Interviewer: What surface does this antibody Fv cover on its target, a DUF2250 domain-containing protein from Nanoarchaeota?

The target sequence: MKDEEIKLLAKLLSTDPDYLKIMEHLKIANVDYIKNINKYTKIDIDKIQKIILELLDLKIVEEVHLKTVKRTTARLKKQFQVRMHHTYYRLTNLGKLVYRYLRDSK

The starting Fv: VH: QITLKESGPTLVKPTQTLTLTCTVSGFSLTSSGVNWIRQPPGKALEWLGVIMSSGYTDYNAAFMSRLTITKDNSKNQVVLTMNNMDPVDTATYYCARILDDDEFLFFDYWGQGTLVTVSS VL: DIQMTQSPSSLSASVGDRVTITCKASQDIYQILAWYQQKPGKAPKLLIYDARTRHTGVPDRFSGSGYGTDFTFTISSLQPEDIATYFCQQALDYPATFGQGTKLEIK

Co-folded model of the target and the binder:
């Protein structure tokens, strides 16, 4: 049973609204890198870096390997080429469950 | 109110490229992702891929080399392109919407489906 | 990929009967499971998501339960219009995967 783990993680992350803002952005974007997260959330880059490291440690977020992102059009190819030097992040399945609990608890 | 409708050819010859268009109404492609799912005659449904509201795409690894999903938000259209069709690809093809504001792949509205036959 | 195994493959029951269909996931999917109804020649219709939540407009006789790997779908009192194929689907992870379906017939 994982319900208690999800509830505990949500409680830990409810202490600062910036966790939810970053997780919500990653849910909407599906995959993103820190500078783009800063652009859309307006959270300071240093704080985003700290939060991402914490979320990685909690297994709420994971790094995305380039092989999981398909280059299928000239527009998409250009977009990914410009951003290839950045580390990309996404919510894990646990992260999606925790995000839904946090969102629904508000 | 919410509708999805598949359109395109119903007969395709082996090796040809299939192009299907999903036209949506009653919701915005900027707020919901759209999936392509097929059902071979008498067999289970197979998920093909998704284009998310953001434009992010993901594909079933079994079909990834031959699939492309694109969209035009202003035309309310999602397009499936599948190369190198084979008789085993004969199926009813559906487009389906992810449940509004959900994080997971629940498909709350489906198109009527279009049967695509791959035959000489 | 997460495999979904559904039982039984077919079922024959009388109007008014309680009908139960089971679905087993090859790994933990929490409550992230849907049930669909598909009538011949028609698109699937979402009945239940999150294992037990009825989608809008779905009659109370349809219910679901389960968590983890073992899930149950129930029709509390079978109606003539419930003739269809029913299938489960895990919605947790890519690729989305479906049970093979249960064909429900009326005696």
């Amino acid at each position: 049973m994982k319900d208690e783990e999800i509830k505990l993680l949500a409680k830990l992350l409810s202490t600062d609204p910036d966790y939810l803002k970053i997780m919500e952005h990653l849910k909407i974007a599906n995959v993103d890198y820190i500078k783009n997260i800063n652009k859309y959330t307006k959270i300071d880059i240093d704080k985003i870096q700290k939060i991402i490291l914490e979320l990685l440690d909690l297994k709420i977020v994971e790094e995305v390997h380039l092989k999981t992102v398909k280059r299928t059009t000239a527009r998409l190819k250009k977009q990914f080429q410009v951003r290839m030097h950045h580390t990309y992040y996404r919510l894990t399945n646990l992260g999606k469950l925790v995000y839904r609990y946090l969102r629904d608890s508000k | 109110q919410i509708t999805l409708k598949e359109s395109g050819p119903t007969l395709v010859k082996p090796t040809q490229t299939l192009t299907l268009t999903c036209t949506v109404s009653g919701f915005s492609l900027t707020s919901s992702g759209v999936n392509w799912i097929r059902q071979p005659p008498g067999k289970a449904l197979e998920w093909l891929g998704v284009i998310m509201s953001s434009g992010y795409t993901d594909y079933n690894a079994a079909f990834m080399s031959r699939l492309t999903i694109t969209k035009d938000n202003s035309k309310n259209q999602v397009v499936l392109t599948m190369n190198n069709m084979d008789p085993v690809d004969t199926a009813t093809y559906y487009c389906a919407r992810i449940l509004d504001d959900d994080e997971f792949l629940f498909f709350d509205y489906w198109g009527q489906g279009t049967l695509v036959t791959v035959s000489s | 990929d997460i495999q979904m195994t559904q039982s039984p493959s077919s079922l024959s029951a009388s109007v008014g009967d309680r009908v139960t269909i089971t679905c087993k996931a090859s790994q933990d999917i929490y409550q992230i499971l849907a049930w669909y109804q598909q009538k011949p020649g028609k698109a699937p219709k979402l009945l239940i998501y999150d294992a037990r939540t009825r989608h809008t407009g779905v009659p109370d006789r349809f219910s679901g339960s389960g968590y983890g790997t073992d899930f149950t779908f129930t029709i509390s009192s079978l109606q003539p219009e419930d003739i269809a194929t029913y299938f489960c689907q895990q919605a947790l992870d890519y690729p989305a995967t479906f049970g093979q379906g249960t064909k429900l017939e009326i005696k």

Designer: A mostly helical patch rich in lysine and arginine, with adjoining loop and strand residues. Every structure and effect on binding here comes from computation, not experiment. Binder residues are marked HC for heavy chain or LC for light chain, unmarked residues are the target's, and numbering is sequential along each chain. The template is the best design so far.

Interviewer: How does the first candidate, LC L92->T, fare?

Designer: It gives a large predicted loss. LC L92, in CDR-L3, rests against N93, and with threonine the complex has no reliable pose. The shorter side chain may fail to fill that space.

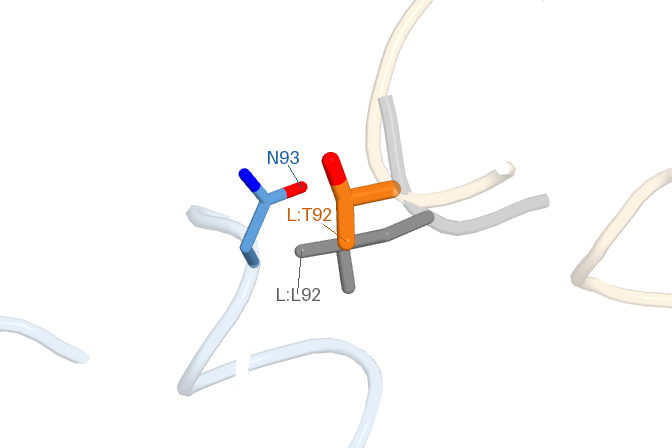
LC L92->T beside N93, with the old side chain gray, the new one orange and target residues blue. Here and below, any dashes link polar atoms that lie close in one sampled model; the description keeps to bonds found in a majority of the models.

Interviewer: What about LC Y30->D?

Designer: It comes out far behind in the prediction. This CDR-L1 tyrosine lies on K2, I6 and L97, whereas the aspartate candidate cannot be placed confidently. A charge probably sits poorly beside the two hydrophobic residues.

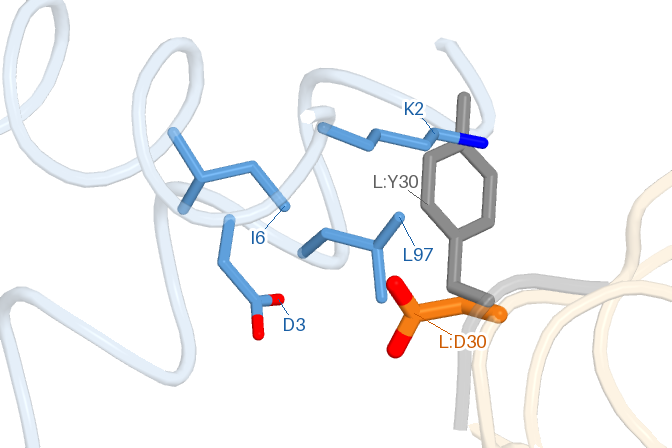
LC Y30->D with K2, D3, I6 and L97.

Interviewer: And HC F104->Y?

Designer: It is predicted to destabilize the complex severely. The CDR-H3 phenylalanine nestles against K96, L97 and R100, and adding a hydroxyl leaves the docking uncertain. Perhaps that group finds neither room nor a hydrogen-bond partner.

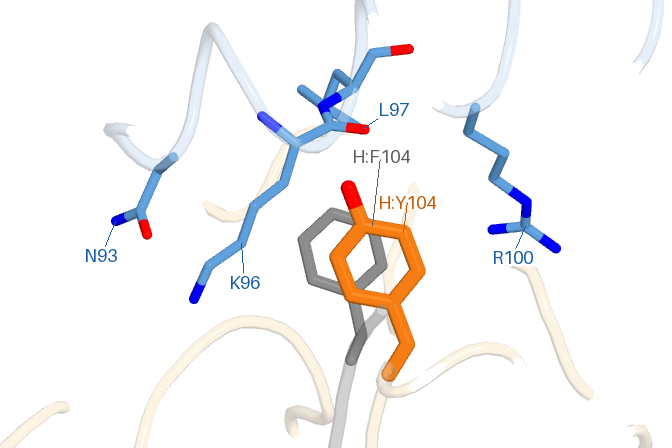
HC F104->Y among N93, K96, L97 and R100.

Interviewer: What does LC A91->G do?

Designer: The prediction is essentially unchanged, so the template stays. Neither residue touches the target consistently, though a backbone hydrogen bond between HC D101 and R103 disappears.

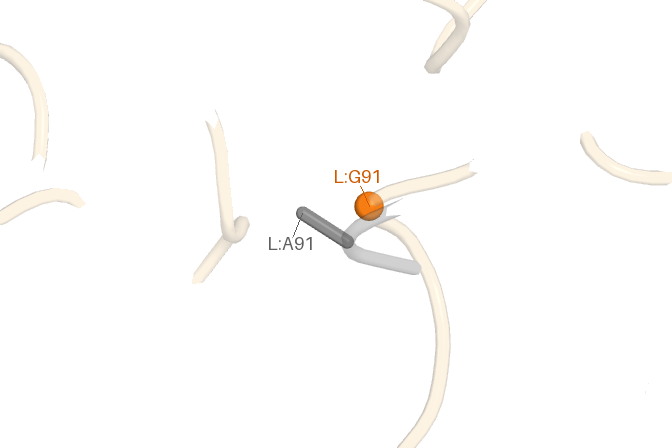
LC A91->G, with no target residue close enough to draw.

Interviewer: How about HC F106->Y?

Designer: That is a predicted loss. The phenylalanine only grazes R100, yet the tyrosine candidate has no dependable pose. So faint a contact does not explain the result.

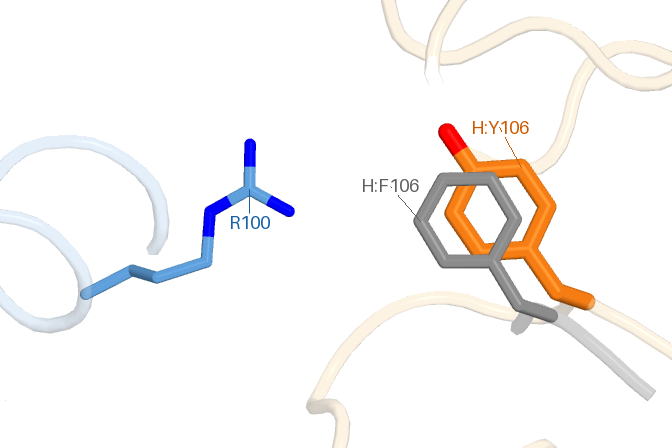
HC F106->Y near R100.

Interviewer: And LC D50->P?

Designer: It falls far behind in the prediction. The CDR-L2 aspartate forms a salt bridge with R100, and with proline no convincing arrangement emerges. Removing the charge, constraining the backbone, or both could be responsible.

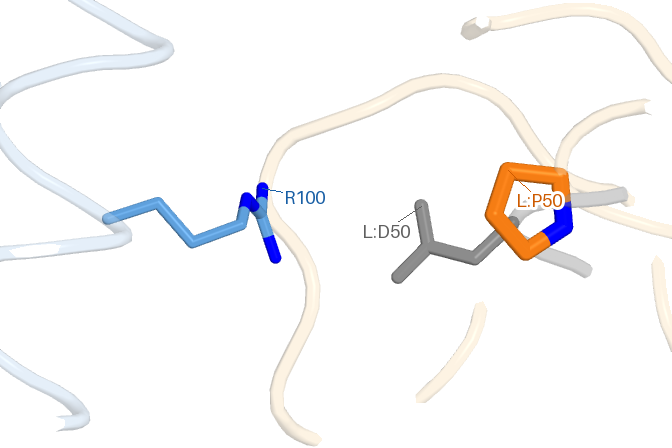
LC D50->P beside R100.

Interviewer: What happens with HC Y59->E?

Designer: It comes out about level in the prediction and is not kept. Tyrosine leans on K70, while glutamate makes no lasting contact, suggesting that this packing contributes little.

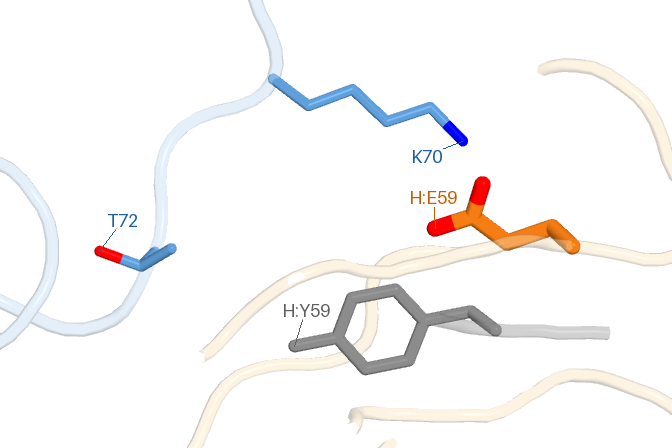
HC Y59->E with K70 and T72.

Interviewer: What if HC M52->W and HC Y56->H come together?

Designer: They give a predicted gain and become the template. In CDR-H2, methionine touches N30, but tryptophan has no steady partner. Tyrosine covers N30 and V31, while histidine contacts only N30, adding a hydrogen bond. The pose shifts, LC Q31 gains a hydrogen bond to Y101, and HC S54 loses its bond to N30. This candidate alone cannot apportion the credit.

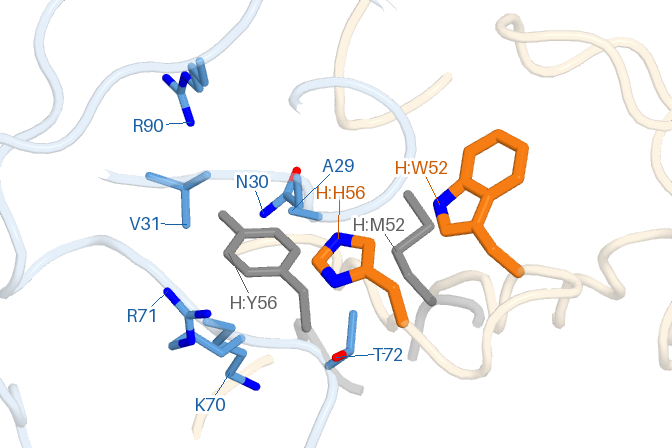
HC M52->W and HC Y56->H near A29, N30, V31 and R90.

Interviewer: From there, what about HC H56->Y?

Designer: It comes out far ahead in the prediction and is the new template. Tyrosine gives up histidine's hydrogen bond but spans N30 and V31 again. The pose moves, HC W52 settles on N30, and HC S54 meets A29 and regains its bond to N30. The larger ring seems to fit this loop better. Only HC M52->W now differs from the start, which isolates tryptophan as a predicted gain.

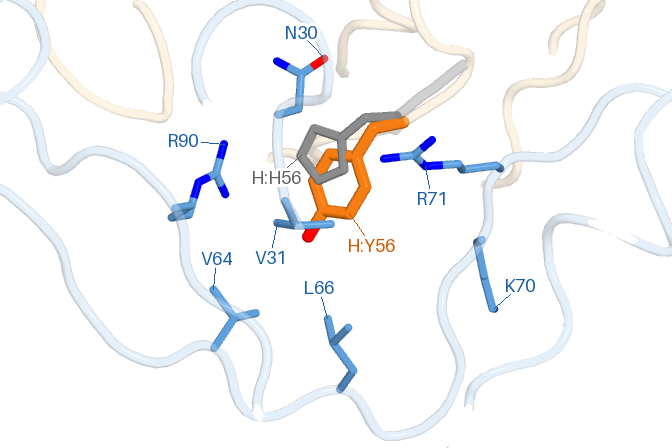
HC H56->Y near N30, V31 and L66, with the old binder laid onto the new pose.

Interviewer: How does HC D102->E do?

Designer: It is predicted to destabilize the complex. Both acids pair with R100, and hydrogen bonds even appear elsewhere, so the contacts offer no clear reason.

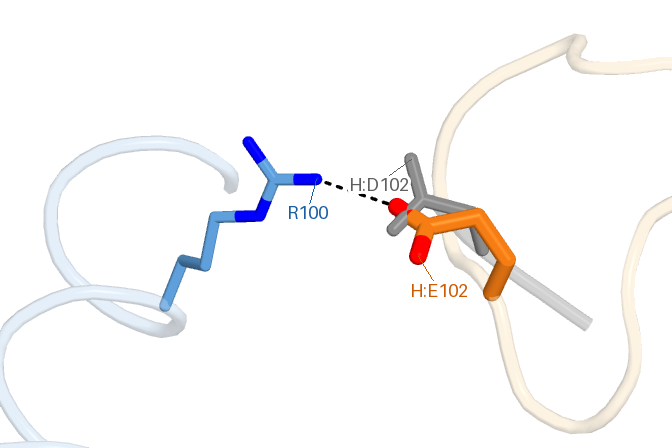
HC D102->E beside R100.

Interviewer: And HC D102->Q with HC F104->E?

Designer: The predicted loss is large. The template's residues supply a salt bridge to R100 and packing against K96, L97 and R100, while this candidate has no trustworthy pose. Swapping the ring for a charge is a plausible cause, but neither mutation is isolated.

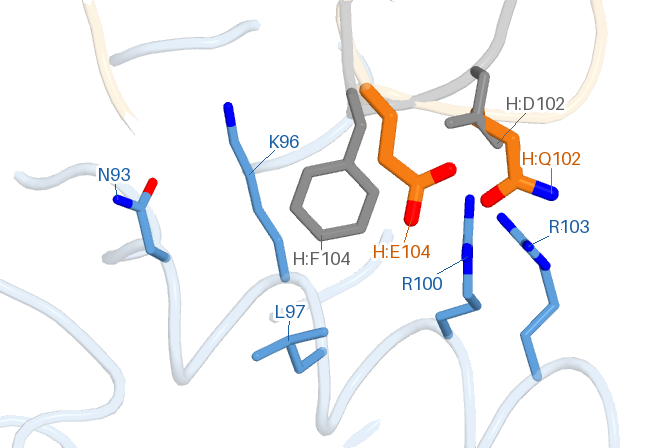
HC D102->Q and HC F104->E near K96, L97 and R100, laid onto the earlier design's pose.

Interviewer: What comes of LC Y30->A?

Designer: There is little predicted change, and the template keeps tyrosine. Alanine retains L97 but lets go of K2 and I6, while LC D28 picks up contacts with M1 that may compensate. Aspartate's earlier loss therefore probably reflects its charge more than the missing ring, although the templates differ.

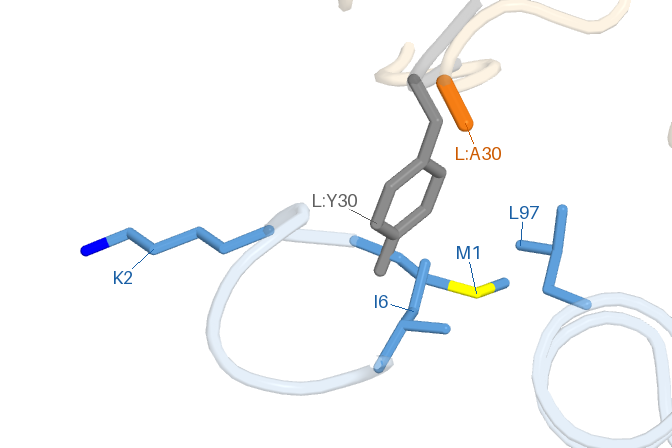
LC Y30->A with M1, K2, I6 and L97.

Interviewer: What about HC W52->S together with LC L92->Q?

Designer: The pair lands far behind in the prediction. The residues resting on N30 and N93 are both replaced, and the binder's placement becomes uncertain. Either mutation, or both, could account for it.

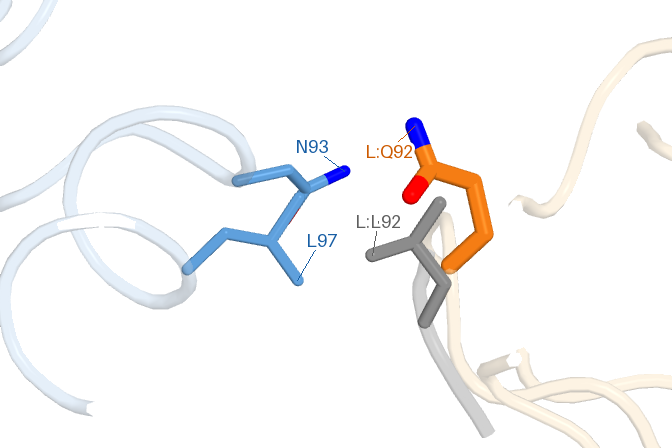
LC L92->Q near N93 and L97, laid onto the earlier design's pose.

Interviewer: And HC Y56->D?

Designer: It is predicted to destabilize the complex greatly. Aspartate leaves N30 and V31 for a salt bridge with K77, and in the shifted pose HC W52 and HC S54 lose N30 too. One new charge pair apparently cannot replace that cluster.

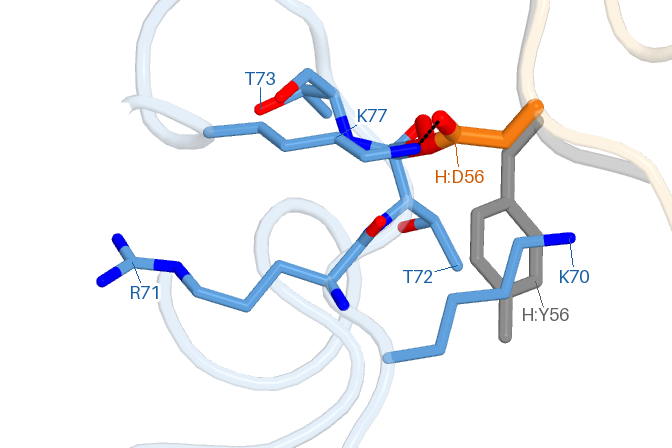
HC Y56->D near K70, T72 and K77, with the old binder laid onto the new pose.

Interviewer: What does HC W52->S do alone?

Designer: It brings a large predicted loss. Serine hydrogen-bonds to N30 where tryptophan lies against it, but the pose changes, separating HC S54 from A29 and breaking the salt bridge between HC D58 and R90. Bulk here probably helps position CDR-H2.

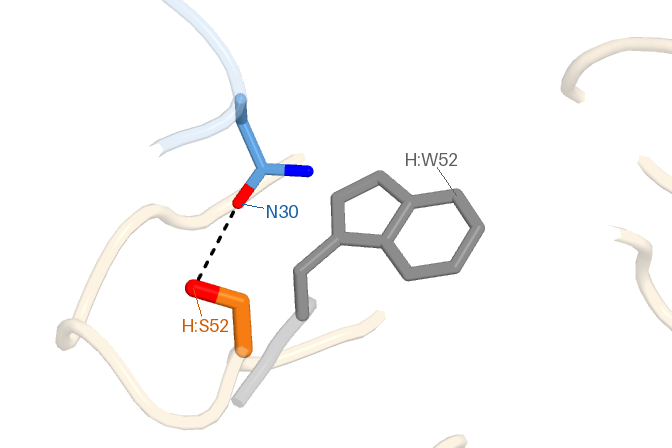
HC W52->S beside N30.

Interviewer: How about HC D102->S?

Designer: It is predicted to stabilize the complex and becomes the template. Serine drops the salt bridge to R100 and merely brushes K27, while HC E103 trades its own bridge with R100 for packing against it. Given glutamate's loss, a small neutral residue may suit this already acidic loop better.

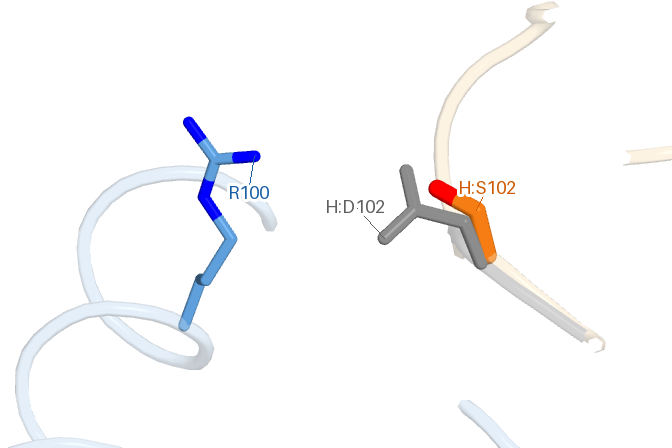
HC D102->S near R100.

Interviewer: And HC Y56->F with LC Y30->F?

Designer: They roughly tie with the template in the prediction and are not carried forward. HC F56 keeps N30 and V31 and adds L66, while LC F30 keeps I6 and L97 but loses K2. Neither hydroxyl looks essential, though opposing effects could cancel.

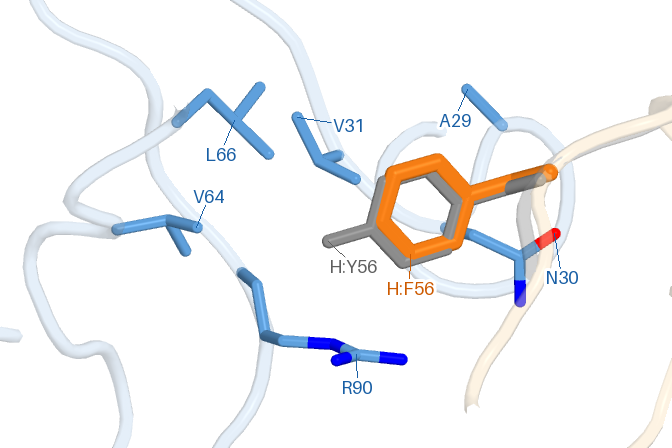
HC Y56->F near N30, V31 and L66.

Interviewer: Which design is best overall?

Designer: The one carrying HC M52->W and HC D102->S, with HC Y56 restored. It has a confidently modelled interface and a large predicted gain over the start.

Its sequence: VH: QITLKESGPTLVKPTQTLTLTCTVSGFSLTSSGVNWIRQPPGKALEWLGVIWSSGYTDYNAAFMSRLTITKDNSKNQVVLTMNNMDPVDTATYYCARILDDSEFLFFDYWGQGTLVTVSS VL: DIQMTQSPSSLSASVGDRVTITCKASQDIYQILAWYQQKPGKAPKLLIYDARTRHTGVPDRFSGSGYGTDFTFTISSLQPEDIATYFCQQALDYPATFGQGTKLEIK

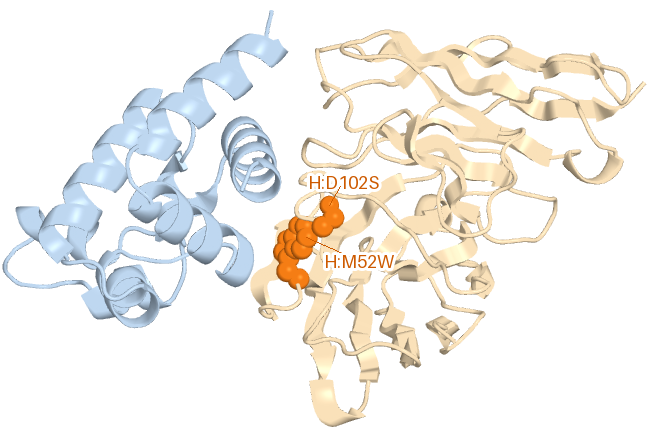
The final complex, with the target pale blue, the binder pale orange and side chains that differ from the start as orange spheres.

Interviewer: So what does this target want from a binder?

Designer: The predictions favor large aromatic residues at HC 52 and HC 56 over the N30 and V31 loop, with HC S54 hydrogen-bonding to N30. On the helix, they favor phenylalanine at HC 104 against K96, L97 and R100, leucine at LC 92 against N93, and aspartate at LC 50 opposite R100. HC 102 does best with a small, neutral serine, while LC 30 tolerates alanine as well as a ring.

They disfavor aspartate at LC 30 or HC 56, serine at HC 52, threonine at LC 92, proline at LC 50, and an added hydroxyl at HC 104 or HC 106. Although this surface is positively charged, no added acid brings a predicted gain, and close packing appears to matter more than extra negative charge.